Mutating a minibinder against an Arthrobacter GntR-type domain

The binder covers a patch of the HTH gntR-type domain-containing protein from Arthrobacter, made up of one face of a helix, a pair of strands joined by a short turn, and a neighbouring pair of alanines. This surface offers leucine and tyrosine side chains for nonpolar packing, exposed backbone for hydrogen bonds, and positively charged arginines.

Target sequence: MLIRLTPDNASPLHEQIAGAIRQGILEGSLVDGERLPAAKALGESLGVSLHTVLHAYQDLRGQGLIELRRGRGAVVTAPETASREHATRILDEAARQLAGLGLSTETTLALFRQRLDRGKAS

The binder is a helical protein of 77 residues that meets this patch mainly through its first helix and the following loop.

Starting binder sequence: SGPLTPEEREDLKWQFFAAVFSWYESPEPGDEEADAAMSRALDAQLRNFTEALETGRISTKEEALAAIDRLKALLAQ

This is the structural model for those sequences.
């Protein structure tokens, strides 16, 4: 797992760490059930405090992207591979169709968020 | 020992979570039911500690560190 940090970036280091791990999970390079590095070891490897890593891990836990397991620490929780691939195909087609309508990225995201929120209500 | 600053509260919260996280990383698994009960208890302890810091029930660094030490002792059993 490769994590590149930009200390002078406006984005906090814990957000950069969480974002890199989230990206790996969504792309499939970090798979369901995979152990993340021990928090102290990752902090030493990246040159950041233990608290920075723990902040990132807790954010990922709150987002449902990892869980804590006794004896294993932080473990990736990812959608089943076939479901993730199916969801990706749906999103690719939707993005293609919406781009054909001339909708901006910002408008498209706002509409999608609205539709998802309505689905949760039902 | 004065009132805790927001920075001190944040640091103490992460110290508490570090102890909890260390338990999850420990190579000594218990039985599944006991570990699940401990996990629920630790989540409740973290919430209680966080709330205690925010509401002032824990108002000094000495009080917060004593609570962290008690957690560490519990986890060392």
């Amino acid at each position: 797992m490769l994590i590149r940090l930009t200390p002078d970036n406006a984005s906090p280091l814990h957000e950069q760490i969480a974002g890199a791990i989230r990206q790996g999970i969504l792309e499939g390079s970090l798979v369901d059930g995979e152990r993340l590095p021990a928090a102290k070891a990752l902090g030493e490897s990246l040159g950041v405090s233990l608290h920075t890593v723990l902040h990132a891990y807790q954010d990922l836990r709150g987002q449902g992207l990892i869980e804590l397991r006794r004896g294993r620490g932080a473990v990736v929780t990812a959608p089943e591979t076939a479901s993730r691939e199916h969801a990706t195909r749906i999103l690719d087609e939707a993005a293609r169709q919406l781009a054909g309508l001339g909708l901006s990225t910002e408008t498209t995201l706002a509409l999608f968020r609205q539709r998802l929120d309505r689905g949760k209500a039902s | 020992s004065g009132p805790l600053t927001p920075e001190e509260r944040e640091d103490l919260k992460w110290q508490f979570f570090a102890a909890v996280f260390s338990w999850y990383e420990s190579p000594e698994p218990g039985d599944e039911e006991a570990d699940a009960a401990m996990s629920r208890a630790l989540d409740a302890q973290l919430r209680n500690f966080t709330e205690a810091l925010e509401t002032g029930r824990i108002s000094t660094k000495e009080e917060a560190l004593a609570a962290i030490d008690r957690l560490k002792a519990l986890l060392a059993q």

All structures and binding changes come from a prediction model's assessment of each variant, not from measurement. Each candidate is made from, and compared with, the parent sequence, meaning the best design so far.

1. Q: What happens on mutating phenylalanine 21 to tyrosine in the binder's first helix? A: The candidate ranks worse, and Phe21 stays. Phenylalanine lies against the target's Ala39, Leu54, Tyr57, Leu68 and Ala74. Tyrosine adds a hydrogen bond to the Ala39 backbone but leaves Ala74. Elsewhere, binder Trp14 loses target Leu54, and binder Tyr24 loses its backbone hydrogen bond with target Arg72. In this sequence, accommodating the hydroxyl may disturb the neighbouring contacts more than the new bond repays.

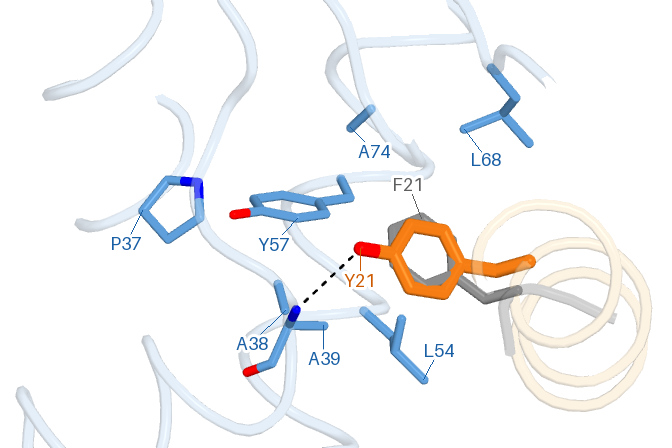
Phenylalanine 21 to tyrosine, with the old side chain in gray, the new one in orange, and target residues including Ala39, Leu54, Tyr57 and Leu68 in blue. Throughout, dashed lines are the polar contacts of just the one model drawn; the text counts only contacts that most of the models share.

2. Q: How does the binder fare with phenylalanine 17 to methionine, one helical turn earlier? A: Predicted affinity rises, and Met17 enters the parent sequence. The ring touches the target's Leu54, Gln58 and Leu68, whereas methionine keeps only Gln58. Binder Phe21 also loses contact with target Ala39 and Ala74. These losses do not explain the gain, though a slimmer, flexible side chain might let the helix settle more comfortably.

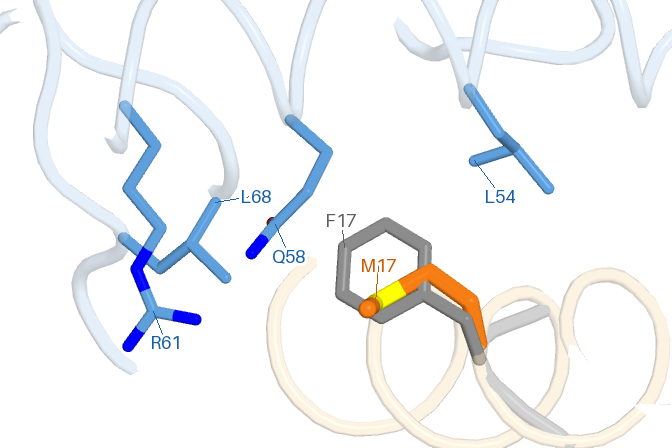
Phenylalanine 17 to methionine, beside target Leu54, Gln58, Arg61 and Leu68.

3. Q: What is the effect of tryptophan 14 to leucine, also in the first helix? A: The modelled interaction gets weaker, so Trp14 is retained. Tryptophan spans His51, Leu54 and His55 on the target helix, while leucine reaches His51 and Leu54 but misses His55. Both side chains are hydrophobic, which suggests that the breadth of the indole ring matters on this surface.

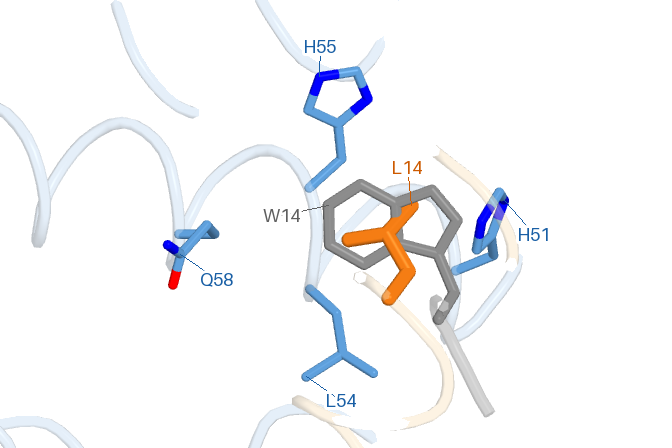
Tryptophan 14 to leucine, with target His51, Leu54, His55 and Gln58.

4. Q: In the loop after the first helix, what does serine 26 to methionine do? A: It is predicted to be tolerated, and the parent sequence stands. Either residue makes a backbone hydrogen bond to the target's Arg70, and methionine also rests against that arginine. A bond made by the main chain can survive a change of side chain, and the added packing appears to be worth little.

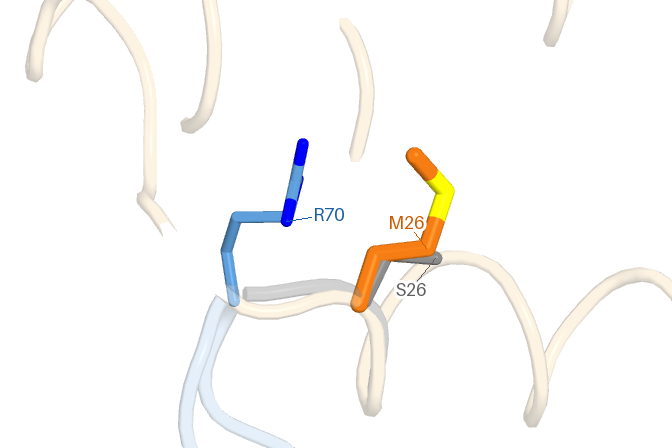
Serine 26 to methionine, next to target Arg70.

5. Q: What follows from glutamate 25 to tyrosine, at the end of the first helix? A: Predicted affinity falls sharply, and the mutation is dropped. Glutamate touches the target's Ala38 and hydrogen-bonds to the backbone of Ala39. Tyrosine keeps Ala38, reaches target Gly73 and bonds to the backbone of target Ala74 instead, while binder Ser26 gains packing against target Arg70. A carboxylate is well suited to accepting a bond from a backbone amide, and the new contacts apparently cannot replace that link to Ala39.

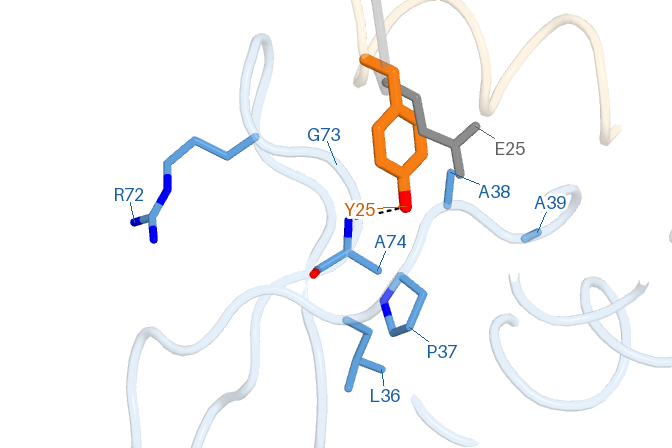
Glutamate 25 to tyrosine, among target residues including Ala38, Ala39, Gly73 and Ala74.

6. Q: With Met17 in the binder, what comes of phenylalanine 21 to tyrosine? A: The mutation is predicted to be advantageous, and Tyr21 is carried forward. The ring keeps its contacts with the target's Leu54, Tyr57 and Leu68, and now both touches and hydrogen-bonds to target Gln58, with nothing lost elsewhere. In candidate 1 the same mutation bonds to target Ala39 and ranks worse. The two candidates differ only at position 17, so methionine probably allows the ring a placement in which its hydroxyl is useful.

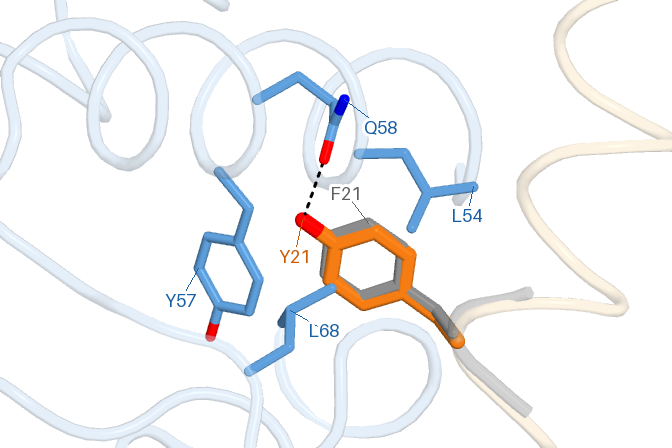
Phenylalanine 21 to tyrosine, with target Leu54, Tyr57, Gln58 and Leu68.

7. Q: How does lysine 61 to arginine, in the binder's third helix, compare? A: It ranks about the same and is not adopted. Neither side chain makes a lasting contact with the target, and the positive charge is conserved, so the interface has little reason to respond.

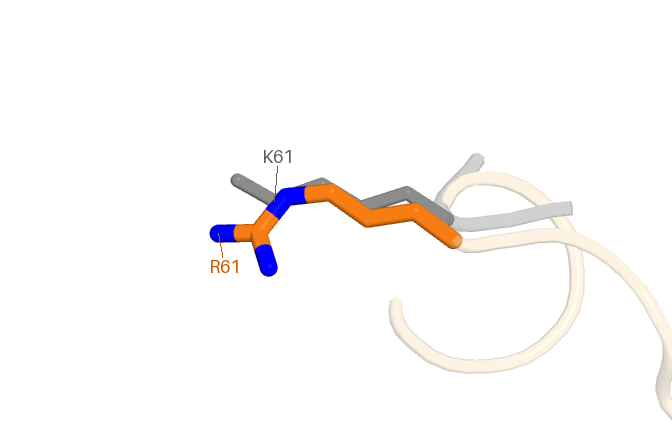
Lysine 61 to arginine on the binder, with no target residue near enough to draw.

8. Q: What does aspartate 43 to glutamate do in the second helix? A: Predicted affinity holds steady, and Asp43 remains. Both acids form a salt bridge with the target's Arg61, whose long side chain can probably adjust to the extra methylene group. Binder Met17 gains contact with target Leu54 and binder Ser26 loses its backbone bond to target Arg70, with no evident net effect.

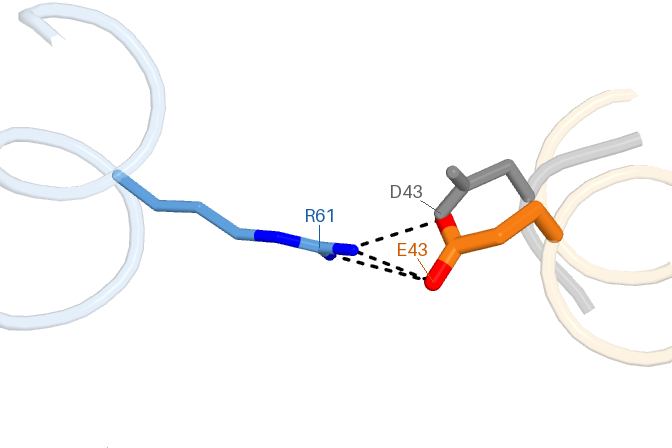
Aspartate 43 to glutamate, beside target Arg61.

9. Q: Near the end of the first helix, what is the result of tyrosine 24 to tryptophan? A: The candidate ranks far worse, so Tyr24 stays. Tyrosine lies along the target's Leu68 and Arg69 while its backbone pairs with that of target Gly71, Arg72 and Gly73. Tryptophan preserves all of this except the Arg72 bond, and binder Met17 gains contact with target Leu54. The bulkier ring may shift the main chain against the target's turn. Candidate 1 loses the same bond, although that loss alone may not account for so large a drop.

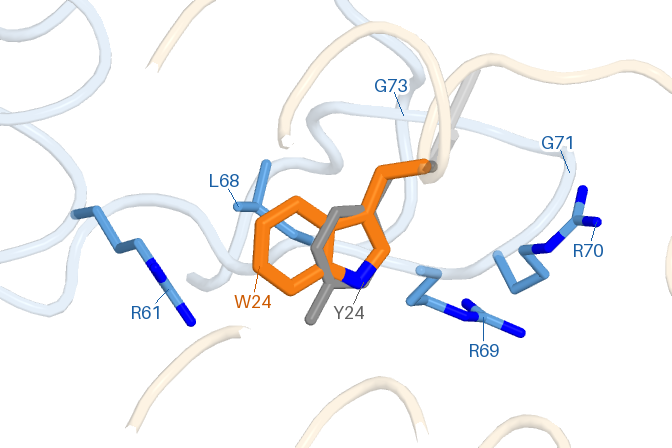
Tyrosine 24 to tryptophan, with target residues including Leu68, Arg69, Gly71 and Gly73.

10. Q: How does glutamate 28 to methionine, in the binder's loop, affect the design? A: The modelled interaction is essentially unchanged, and the parent sequence is kept. A salt bridge with the target's Arg70 gives way to packing against the same residue. Either the charge pair contributes little, as is common near solvent, or the packing makes up for it.

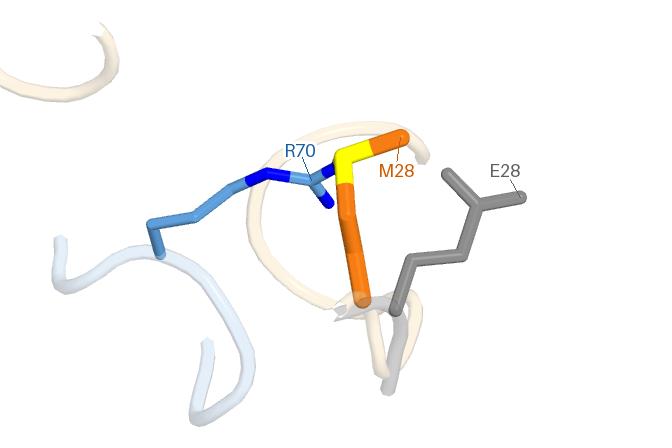
Glutamate 28 to methionine, alongside target Arg70.

11. Q: Back in the first helix, what about glutamate 25 to lysine? A: This is predicted to be severely damaging and is discarded. Lysine still touches the target's Ala38 but makes no hydrogen bond to the Ala39 backbone, and binder Tyr21 loses its packing against target Gln58. An ammonium group cannot accept a hydrogen bond, and its charge may be unwelcome on this arginine-rich surface. Tyrosine and lysine both forfeit the Ala39 bond, which points to it as the likely common cause.

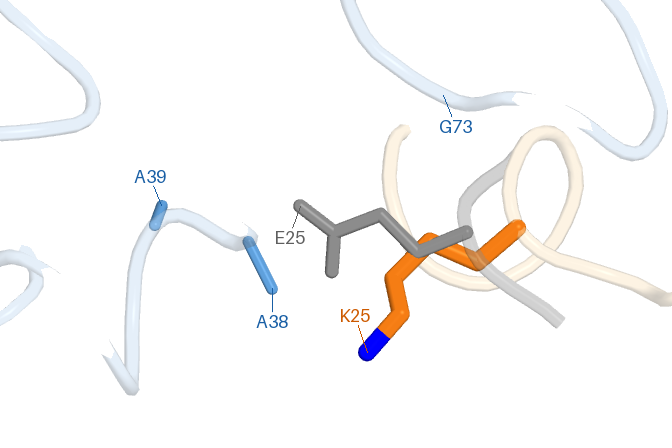
Glutamate 25 to lysine, near target Ala38, Ala39 and Gly73.

12. Q: What results from combining glutamine 15 to serine in the first helix, glutamate 28 to serine in the loop and alanine 41 to arginine in the second helix? A: The modelled interaction gets stronger, and all three join the parent sequence. Position 15 only grazes the target's His51 before and after, and position 41 has no persistent partner on the target. Ser28 trades the salt bridge with target Arg70 for packing, and binder Ser26 gains a bond between its backbone and that of target Gly71. A better seated loop is a plausible reason, but no single mutation can be credited because none is tested alone.

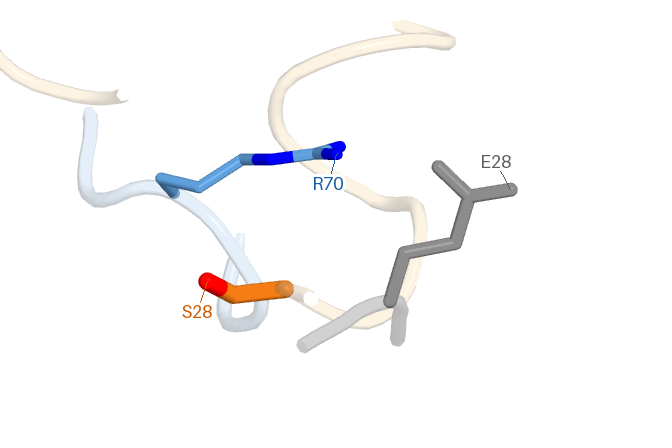
Glutamate 28 to serine, with target Arg70.

13. Q: Early in the first helix, what does arginine 9 to alanine change? A: The ranking hardly moves, and Arg9 is retained. Neither residue holds a contact with the target. Binder Tyr24 stops packing against target Arg70, apparently at little cost.

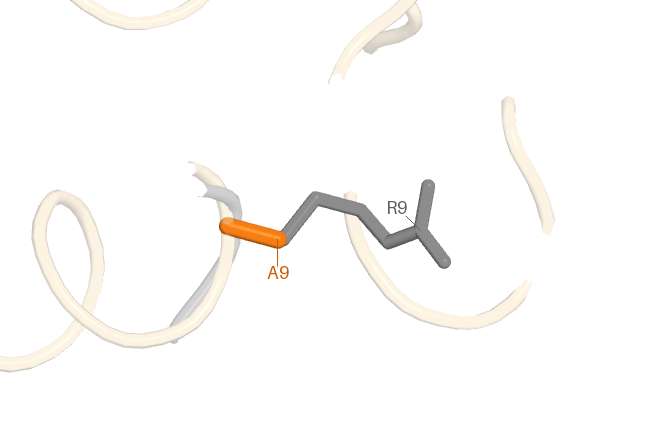
Arginine 9 to alanine, with no target residue close enough to show.

14. Q: What happens with proline 3 to arginine, in the binder's N-terminal loop? A: Predicted affinity stays level, so Pro3 remains. The mutation replaces a rigid residue with a flexible, charged one, but neither engages the target, which probably explains the lack of effect.

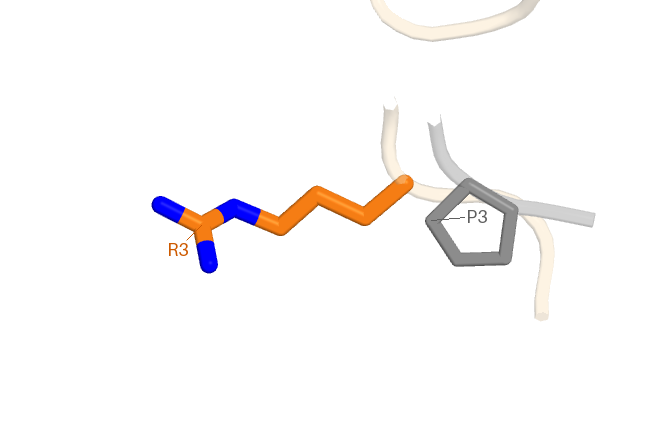
Proline 3 to arginine, with no target residue within drawing range.

15. Q: How do proline 3 to arginine and arginine 9 to alanine behave together with alanine 36 to glutamate in the second helix? A: The combination is predicted to be tolerated, with no clear gain, and is not carried forward. None of these positions makes a stable target contact before or after. The first two mutations are neutral separately, and combining them with a new acid reveals no joint benefit.

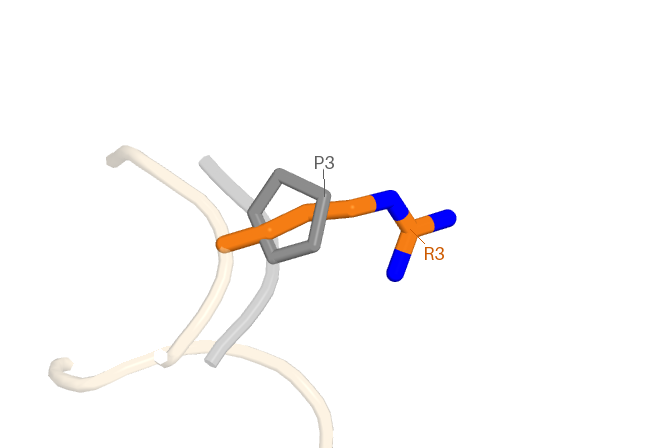
Proline 3 to arginine in the combined candidate, with no target residue near enough to appear.

16. Q: What is the outcome of proline 29 to isoleucine, in the loop after the first helix? A: It ranks about level with the parent sequence, which keeps Pro29. Proline only brushes the target's Arg70, and isoleucine has no consistent contact. Neither that faint touch nor the rigidity of the proline ring seems important here.

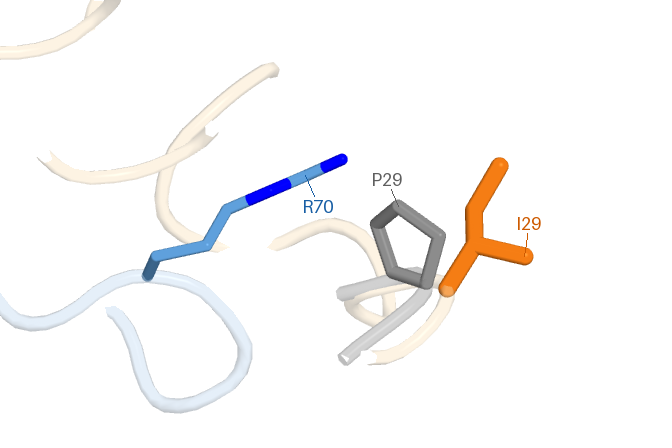
Proline 29 to isoleucine, shown with target Arg70.

The best design overall is candidate 12, which ranks far better than the start and has a confidently predicted interface. It carries glutamine 15 to serine, phenylalanine 17 to methionine, phenylalanine 21 to tyrosine, glutamate 28 to serine and alanine 41 to arginine.

Final binder sequence: SGPLTPEEREDLKWSFMAAVYSWYESPSPGDEEADAAMSRRLDAQLRNFTEALETGRISTKEEALAAIDRLKALLAQ

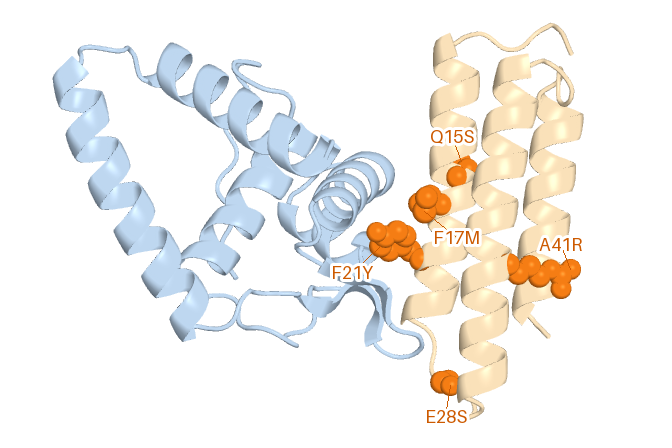
The whole final complex, with the target in pale blue, the binder in pale orange and the side chains that differ from the start as orange spheres.

Against this target, the predictions favor a binder whose first helix carries most of the interface. Position 14 suits a broad tryptophan across the target's His51, Leu54, His55 and Gln58. Position 17 does better with flexible methionine than with phenylalanine, and with methionine there, position 21 prefers a tyrosine that covers target Leu54, Tyr57 and Leu68 and bonds to Gln58. Position 24 favors tyrosine, with its backbone paired to target Gly71, Arg72 and Gly73, and position 25 favors glutamate as an acceptor for the backbone of target Ala39.

Around this core, either acid at binder position 43 pairs with target Arg61. Binder Trp23, Ser26, Ser28 and Asp35 surround target Arg70, with Asp35 forming a salt bridge, and binder Asp11 hydrogen-bonds to target His51. Of these, positions 26 and 28 accept other side chains, while 11, 23 and 35 are untested.

The predictions argue against shrinking Trp14 to leucine, enlarging Tyr24 to tryptophan, replacing Glu25 with a residue that gives up its bond to the target's Ala39, or pairing Tyr21 with Phe17. Single mutations away from the interface make little difference, whereas one within it can be worth revisiting after a neighbour changes.